Scientist: The target is the chemotaxis protein CheC from Aliidongia.

Target sequence: MVVELSALERDAVTEILNIGVGRAAASLSLMVRDEIQLSVPSAELLYGEAARLRLSLTADRMVAVREAFRGLLSGSAALLFPQSKSLDLVRMVLDEDLTAEEVTELEQEALVEIGNVILNGCLSSIADALVGEIETSIPVLLHADLATILPQAAGCEPVLLVLTIDFTIRSRDIQGHIVFLMDMQAAGIFQRLIADYITSIA

Starting minibinder: MDYLSKEAIEGYRNYDRDTRAEILAELYENGELREFREKLYEYLRERGIRPYDEFSLSFLKDLKEAREKVIRRRRR

The two are predicted to dock like this:
């Protein structure tokens, strides 16, 4: 019934997700032969009116890499950037000289793969910490508002886990977001598993 | 060669990186790159191969080299 996380539970979620994005950063750093840093300075759990409001207030078009997930937990996950900033990340990862020649479709496909690595890093860290398995769908690239990117099922109350993600590559910084959409049932399972996780490490 | 054929999809991972990058550069120029990725992902899932982690990093390297090939072609 209660979905709201305690302060200790929120700290645990943030720690688990920082491990996940750290794994993704390490993998991407090996690919580019340079240091990529990813961090999660904040995470928010939104439900009820706050969740509905967040979905409706993001009217600007975003670029997203989205995956559905199921297993231990079920829902949708998306890595999000404002449309104007989406390819900056790709060019920072792929273009050592930062010479900007446009190869838009190819860069969009690279963004899909970057998003896949990051989202699966997060989901794998969750699965490992909570001792279960999570499978993901094929990643898709979307250019839409947030409500379209993360459509909720009719009659279901949405619960959002919203992460702010800082990317640092070659002393350049970009900020993006990861949003996990769950229903109230999945969020309750998540809360219970986090509480059990905290007990197991105490 | 039809890079969207079943044979091309199934064989893509058997090529070396330079050949894979050339294939992706051609697919980009034909406007077929997204369709290829989607078909390749479906093939991997049908065979029980999880398409994230190692595949995504390898494919990202292929895309990086393909981008370099496209840029080189434009500078001629």

All structures and outcomes here are computed predictions, not laboratory measurements.

What do R34K, L57I and K61E do to the binder? Its Arg34 forms a salt bridge with target Glu109, Leu57 meets target Ser27, Leu28 and Val117, and Lys61 rests against target Met31.

Colleague: Predicted binding is about unchanged, so the start remains the running best. Lys34 trades the bridge for a backbone hydrogen bond with target Glu105. Ile57 and Glu61 keep the same neighbors, which may explain the tolerance.

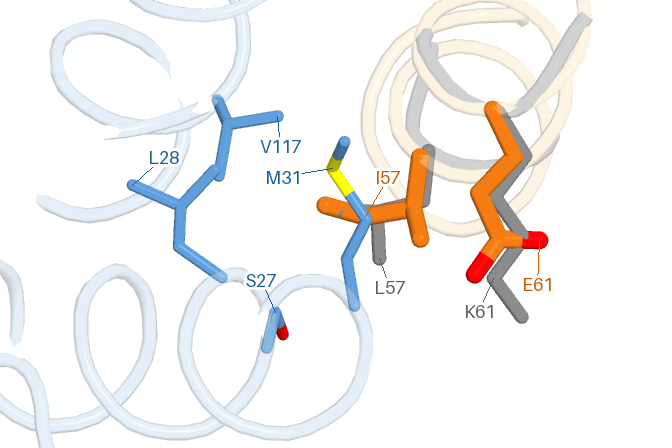
L57I and K61E near target Ser27, Leu28, Met31 and Val117, with old side chains gray, new ones orange and target residues blue. The close-ups each come from a single predicted structure, whose polar contacts are dashed; the discussion ignores those that don't recur across predictions.

Scientist: What about L33P, R67S and V70S? Leu33 contacts target Leu106 and Glu109, Arg67 bridges to Asp95 and Glu107, and Val70 grazes Val103 and Leu106.

Colleague: This design comes out far behind in the prediction. Pro33 only brushes target Glu105, and Ser70 Leu106. Ser67 hydrogen-bonds to Glu107 but cannot form salt bridges. The lost charge and a proline-strained helix could both contribute.

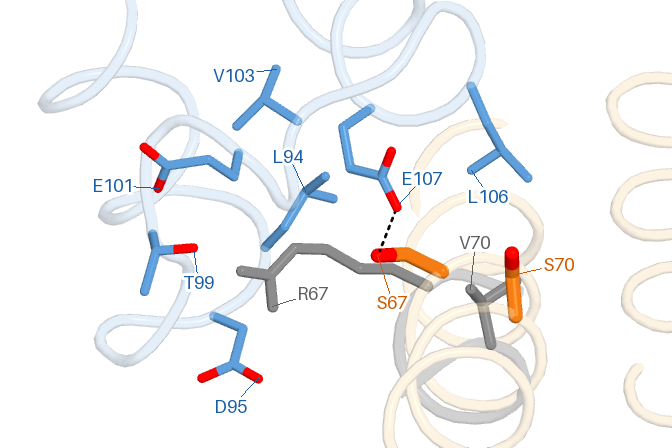
R67S and V70S near target Asp95, Val103, Leu106 and Glu107.

Scientist: And Y28L, Y41M and L60M? Tyr28 lies against target Val103, Glu105 and Leu106, Tyr41 hydrogen-bonds to Glu113, and Leu60 sits among Met31, Leu94, Ala110, Glu113 and Ile114.

Colleague: Predicted binding is much weaker. Leu28 loses target Val103, Met41 lacks the hydroxyl that bonded to Glu113, and Met60 exchanges Leu94 and Ile114 for Val93. Any of these could matter.

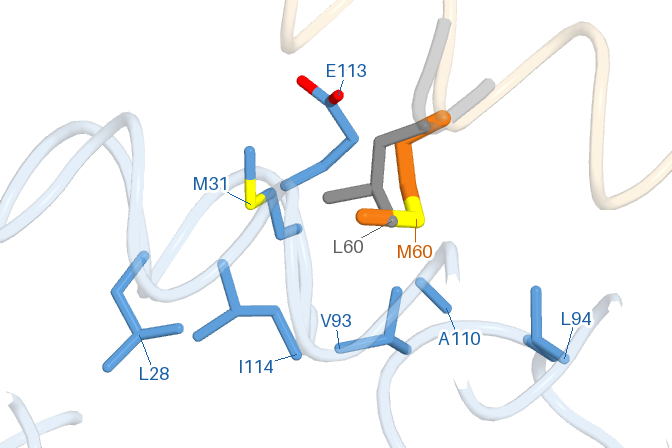
L60M near target Met31, Val93, Leu94 and Ile114.

Scientist: Next are R37K, L60E and R75K. Arg37 bridges to target Glu109 and hydrogen-bonds to the Pro139 backbone, Leu60 fills that largely nonpolar patch, and Arg75 skims Glu101.

Colleague: They are expected to reduce affinity sharply. No reliable bound arrangement emerges, so the new contacts are unknown. Placing a carboxylate among nonpolar groups and beside target Glu113 is a plausible cause.

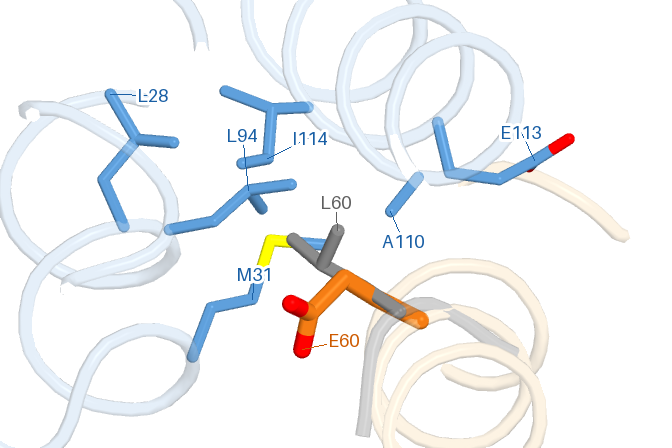
L60E with target Met31, Leu94, Glu113 and Ile114.

Scientist: How do R37L, R50I and K64I fare? Besides its polar bonds, Arg37 touches target Val112. Arg50 grazes target Glu135, and Lys64 bridges to Glu96.

Colleague: The prediction puts them far behind. Leu37 keeps only a contact with target Glu109, Ile50 has no lasting partner, and Ile64 touches Leu94 without the bridge. Removing positive charges probably suits this acidic surface poorly.

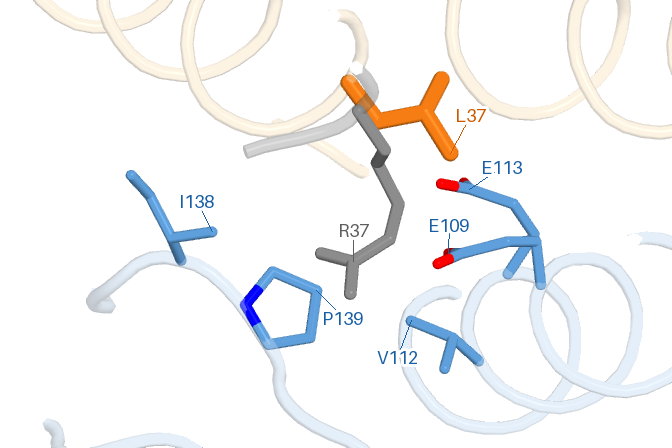
R37L near target Glu109, Val112 and Pro139.

Scientist: What of R37V, L60I and L63W? Arg37 and Leu60 sit as before, and Leu63 contacts target Leu106, Glu109 and Ala110.

Colleague: Again, predicted binding is far weaker. Val37 hardly reaches target Glu109, and Ile60 loses Leu94, Ala110 and Ile114 while gaining Val93. Trp63 keeps leucine's partners, though its bulk may displace the helix.

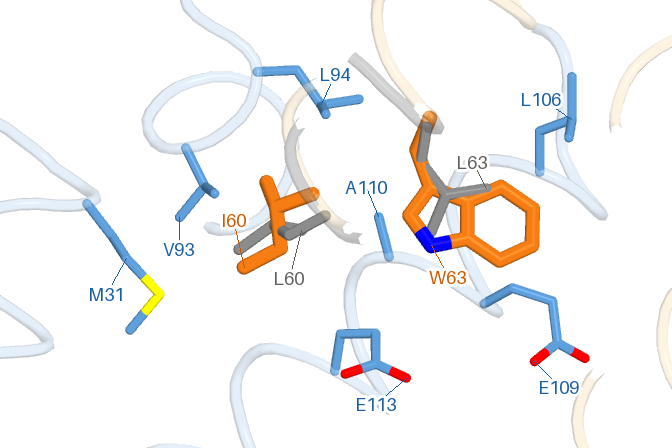
L60I and L63W near target Met31, Leu106, Glu109 and Ala110.

Scientist: And Y52S with R67K? Tyr52 leans from a loop onto target Asn120, while Arg67 pairs with Asp95 and Glu107.

Colleague: This design comes out ahead in the prediction and becomes the running best, so both substitutions carry forward. Ser52 makes no lasting contact. Lys67 bridges to target Glu96 and Glu107, despite positive Arg91 nearby. Lysine may fit these acids better, but its effect is not isolated.

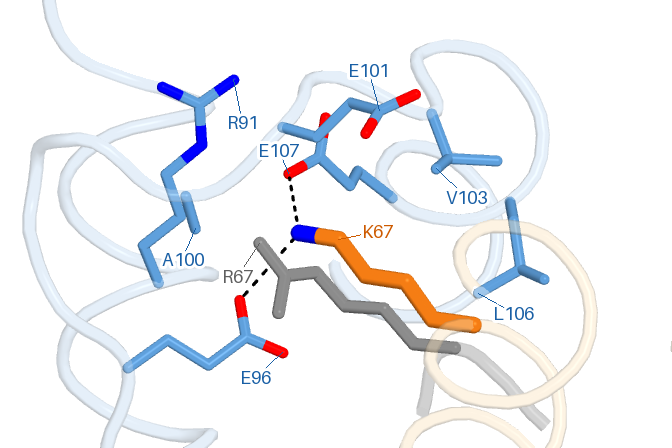
R67K near target Arg91, Glu96 and Glu107.

Scientist: On that design, what do L33M and L60V do? Leu33 meets target Leu106 and Glu109, and Leu60 meets Met31, Ala110, Glu113 and Ile114.

Colleague: Predicted binding is weaker. Met33 keeps the same partners, but Val60 loses target Ile114. Methionine and isoleucine at binder position 60 also miss it, suggesting that leucine's shape matters.

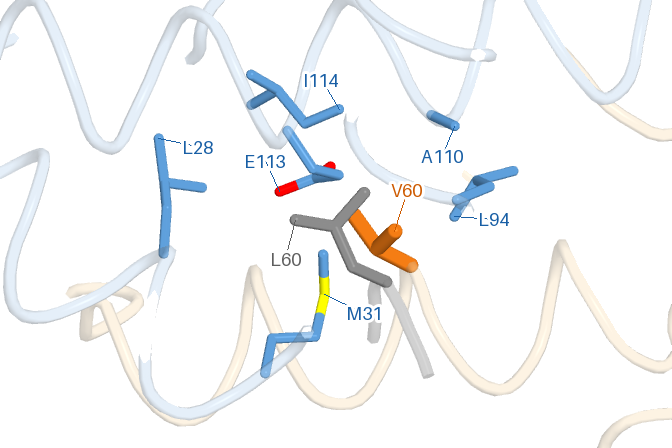
L60V near target Met31, Ala110, Glu113 and Ile114.

Scientist: What about Y41R, L60F and L63F? Tyr41 contacts target Glu113, Ile138 and Pro139, and both leucines touch Ala110.

Colleague: A large drop in affinity is expected, and the binder's placement is too uncertain to read contacts. The phenyl rings may crowd the target helix, or losing Tyr41 may be responsible.

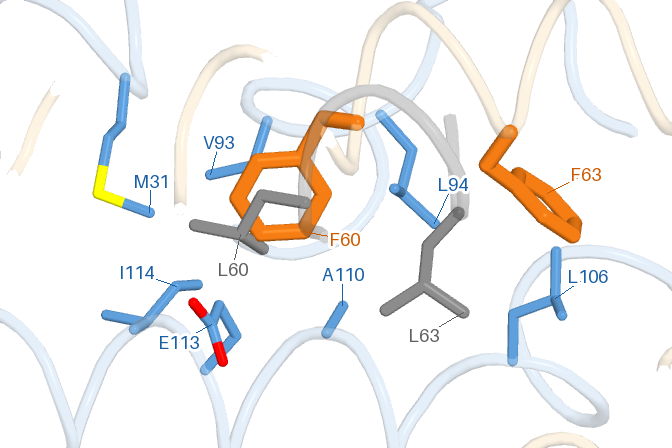
L60F and L63F with target Met31, Leu106, Ala110 and Ile114.

Scientist: And D53A with K61Y? Asp53 hydrogen-bonds to target Ser27, and Lys61 touches Met31.

Colleague: The design draws level with the running best in the prediction and is not kept. Ala53 loses the bond and skims target Asn116, Val117 and Asn120, while Tyr61 retains Met31. The Ser27 bond appears dispensable.

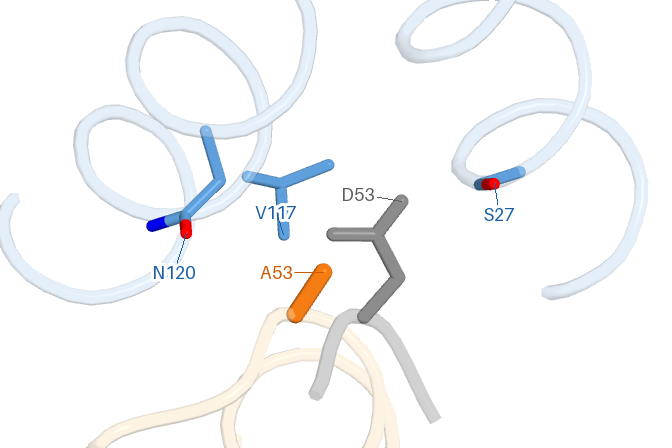
D53A near target Ser27, Val117 and Asn120.

Scientist: Suppose K61Y comes with R34K instead, replacing the lysine beside target Met31 and the arginine bridging to Glu109?

Colleague: Predicted binding hardly moves. Tyr61 again meets target Met31, and Lys34 touches Glu109 without a salt bridge, so that bridge probably contributes little.

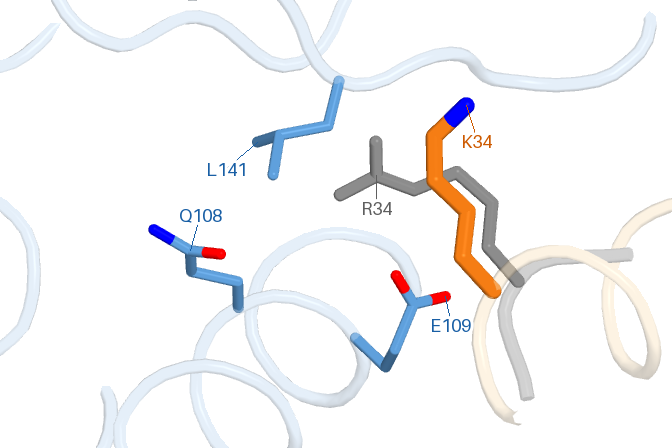
R34K near target Gln108, Glu109 and Leu141.

Scientist: What if R34K, D53A and K61Y are combined, at the contacts with target Glu109, Ser27 and Met31?

Colleague: No real change in affinity is expected, and the running best stands. Lys34 touches target Glu109 and makes a backbone hydrogen bond with Glu105, while Ala53 and Tyr61 sit as before. These positions seem permissive even together.

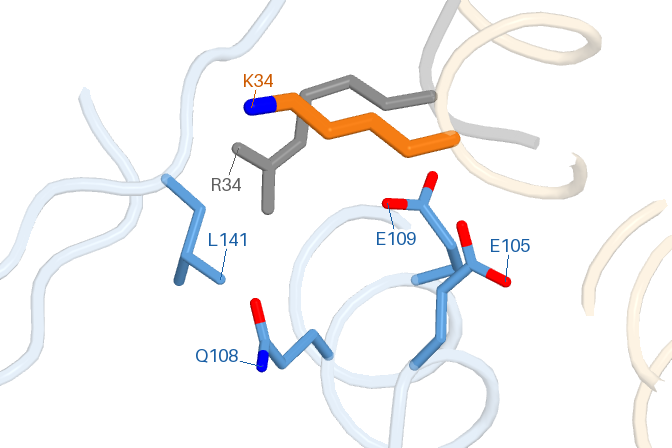
R34K near target Glu105, Gln108, Glu109 and Leu141.

Scientist: How about Y28H, R34I and K67L? Tyr28 contacts target Val103 and Glu105, Arg34 bridges to Glu109, and Lys67 to Glu96 and Glu107.

Colleague: That design falls far behind in the prediction. His28 shifts to target Leu106, Ile34 touches Glu105, and Leu67 meets Glu96, Leu98 and Leu106 without salt bridges. As with serine, leaving binder position 67 uncharged is a likely contributor.

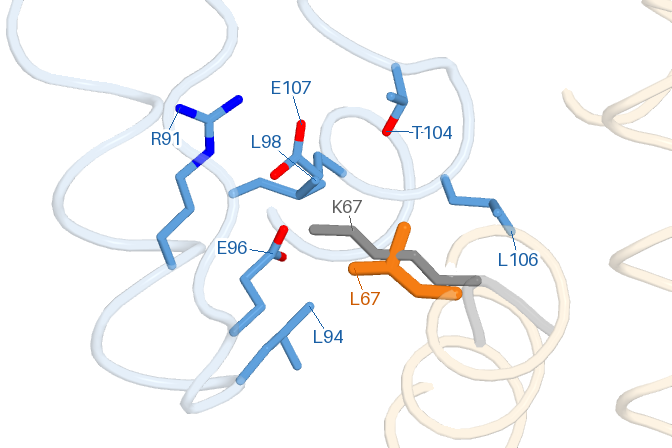
K67L near target Glu96, Leu98, Leu106 and Glu107.

Scientist: And D62N with K67R? Asp62 has no lasting target partner, and Lys67 holds those same bridges.

Colleague: Predicted binding is weaker. Asn62 also stays clear of the target, while Arg67 bridges to Glu107 but not Glu96. This supports a preference for lysine, although D62N could act indirectly.

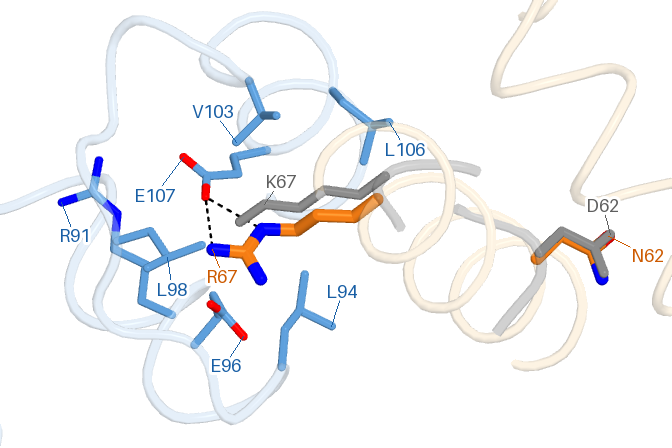
K67R and D62N, with target Arg91, Glu96, Leu106 and Glu107.

Scientist: What happens with D53S, A66T and R74K? Asp53 bonds to target Ser27, Ala66 grazes Leu106, and Arg74 engages Glu101 and the Glu102 backbone.

Colleague: The prediction is essentially a tie, so they are not kept. Ser53 loses its bond, Lys74 has no lasting contact, and Thr66 settles against target Leu106. Either the lost bonds matter little or the added contact offsets them.

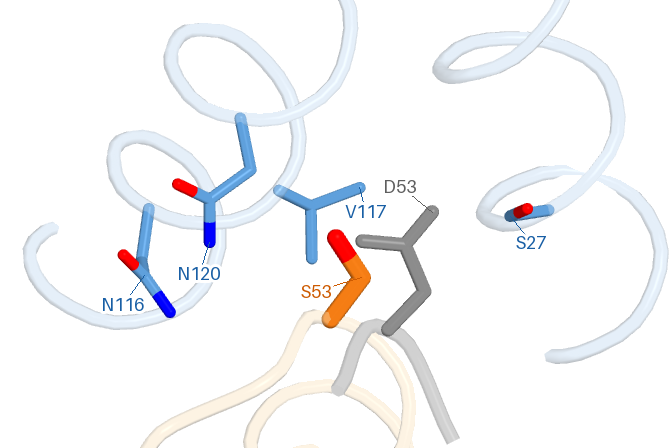
D53S near target Ser27, Asn116, Val117 and Asn120.

Scientist: And E26Q, E38I and F59I? Glu26 has no steady partner, Glu38 brushes target Ile138, and Phe59 lies against Glu113.

Colleague: They are expected to enhance affinity, and all carry into the new running best. Gln26, Ile38 and Ile59 have the same contacts as their predecessors, so those do not explain the gain. Removing negative charges may ease repulsion from the acidic target, and binder Leu57 now reaches target Met31.

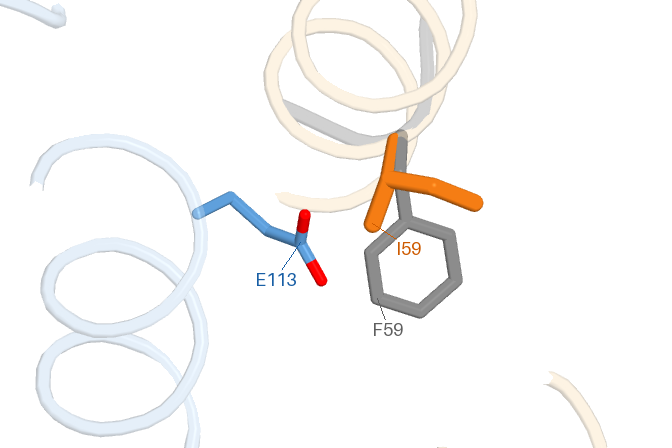
F59I beside target Glu113.

Scientist: What about N14D and R34K? Asn14 makes no lasting target contact, and Arg34 now only grazes target Glu109.

Colleague: Predicted binding stays about the same, and neither is kept. Asp14 remains unengaged and Lys34 skims target Glu105 and Glu109, consistent with peripheral roles.

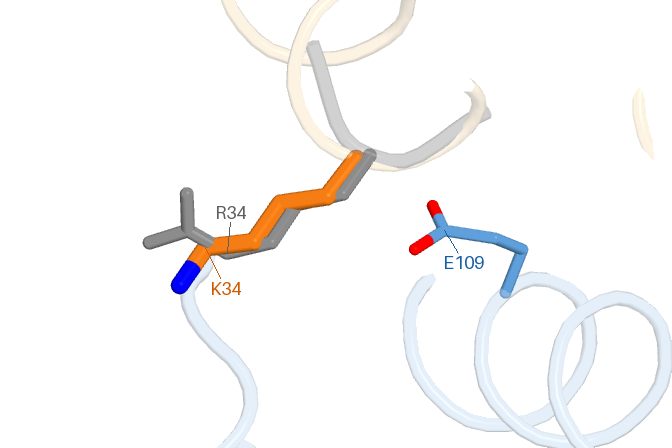
R34K beside target Glu109.

Scientist: Which design is best overall?

Colleague: The one carrying E26Q, E38I, Y52S, F59I and R67K. It comes out ahead of the start in the prediction, with a confidently modelled interface.

Final sequence: MDYLSKEAIEGYRNYDRDTRAEILAQLYENGELREFRIKLYEYLRERGIRPSDEFSLSILKDLKEAKEKVIRRRRR

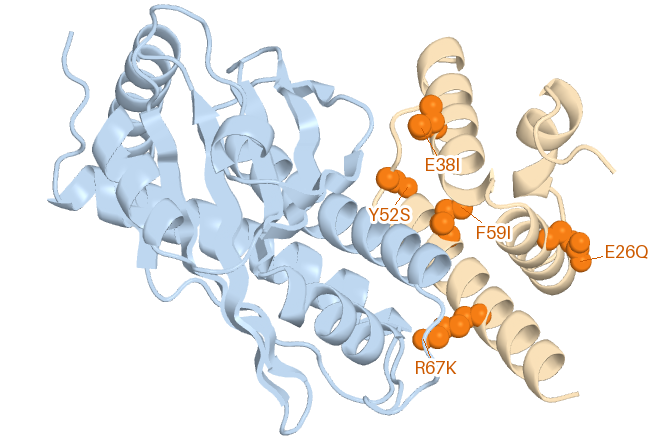
The whole final complex, with the target pale blue, the binder pale orange and side chains that differ from the start as orange spheres.

Scientist: So what does this target want from a binder?

Colleague: The predictions favor a snug aliphatic center with basic side chains around it. Binder Leu60 fits among target Met31, Ala110 and Ile114, flanked by Leu57 and Leu63, while Tyr28 and Leu33 cover target Leu106. Binder Arg37 pairs with target Glu109, Tyr41 hydrogen-bonds to Glu113 and Asn116, and Lys67 bridges to Glu96 and Glu107. Binder positions 34, 53 and 61 tolerate some variety.

The predictions disfavor replacing Leu60, Arg37 or either of those tyrosines, removing the charge at 67, and placing large rings at 63 or proline at 33. Because substitutions come in groups, each individual preference remains an inference.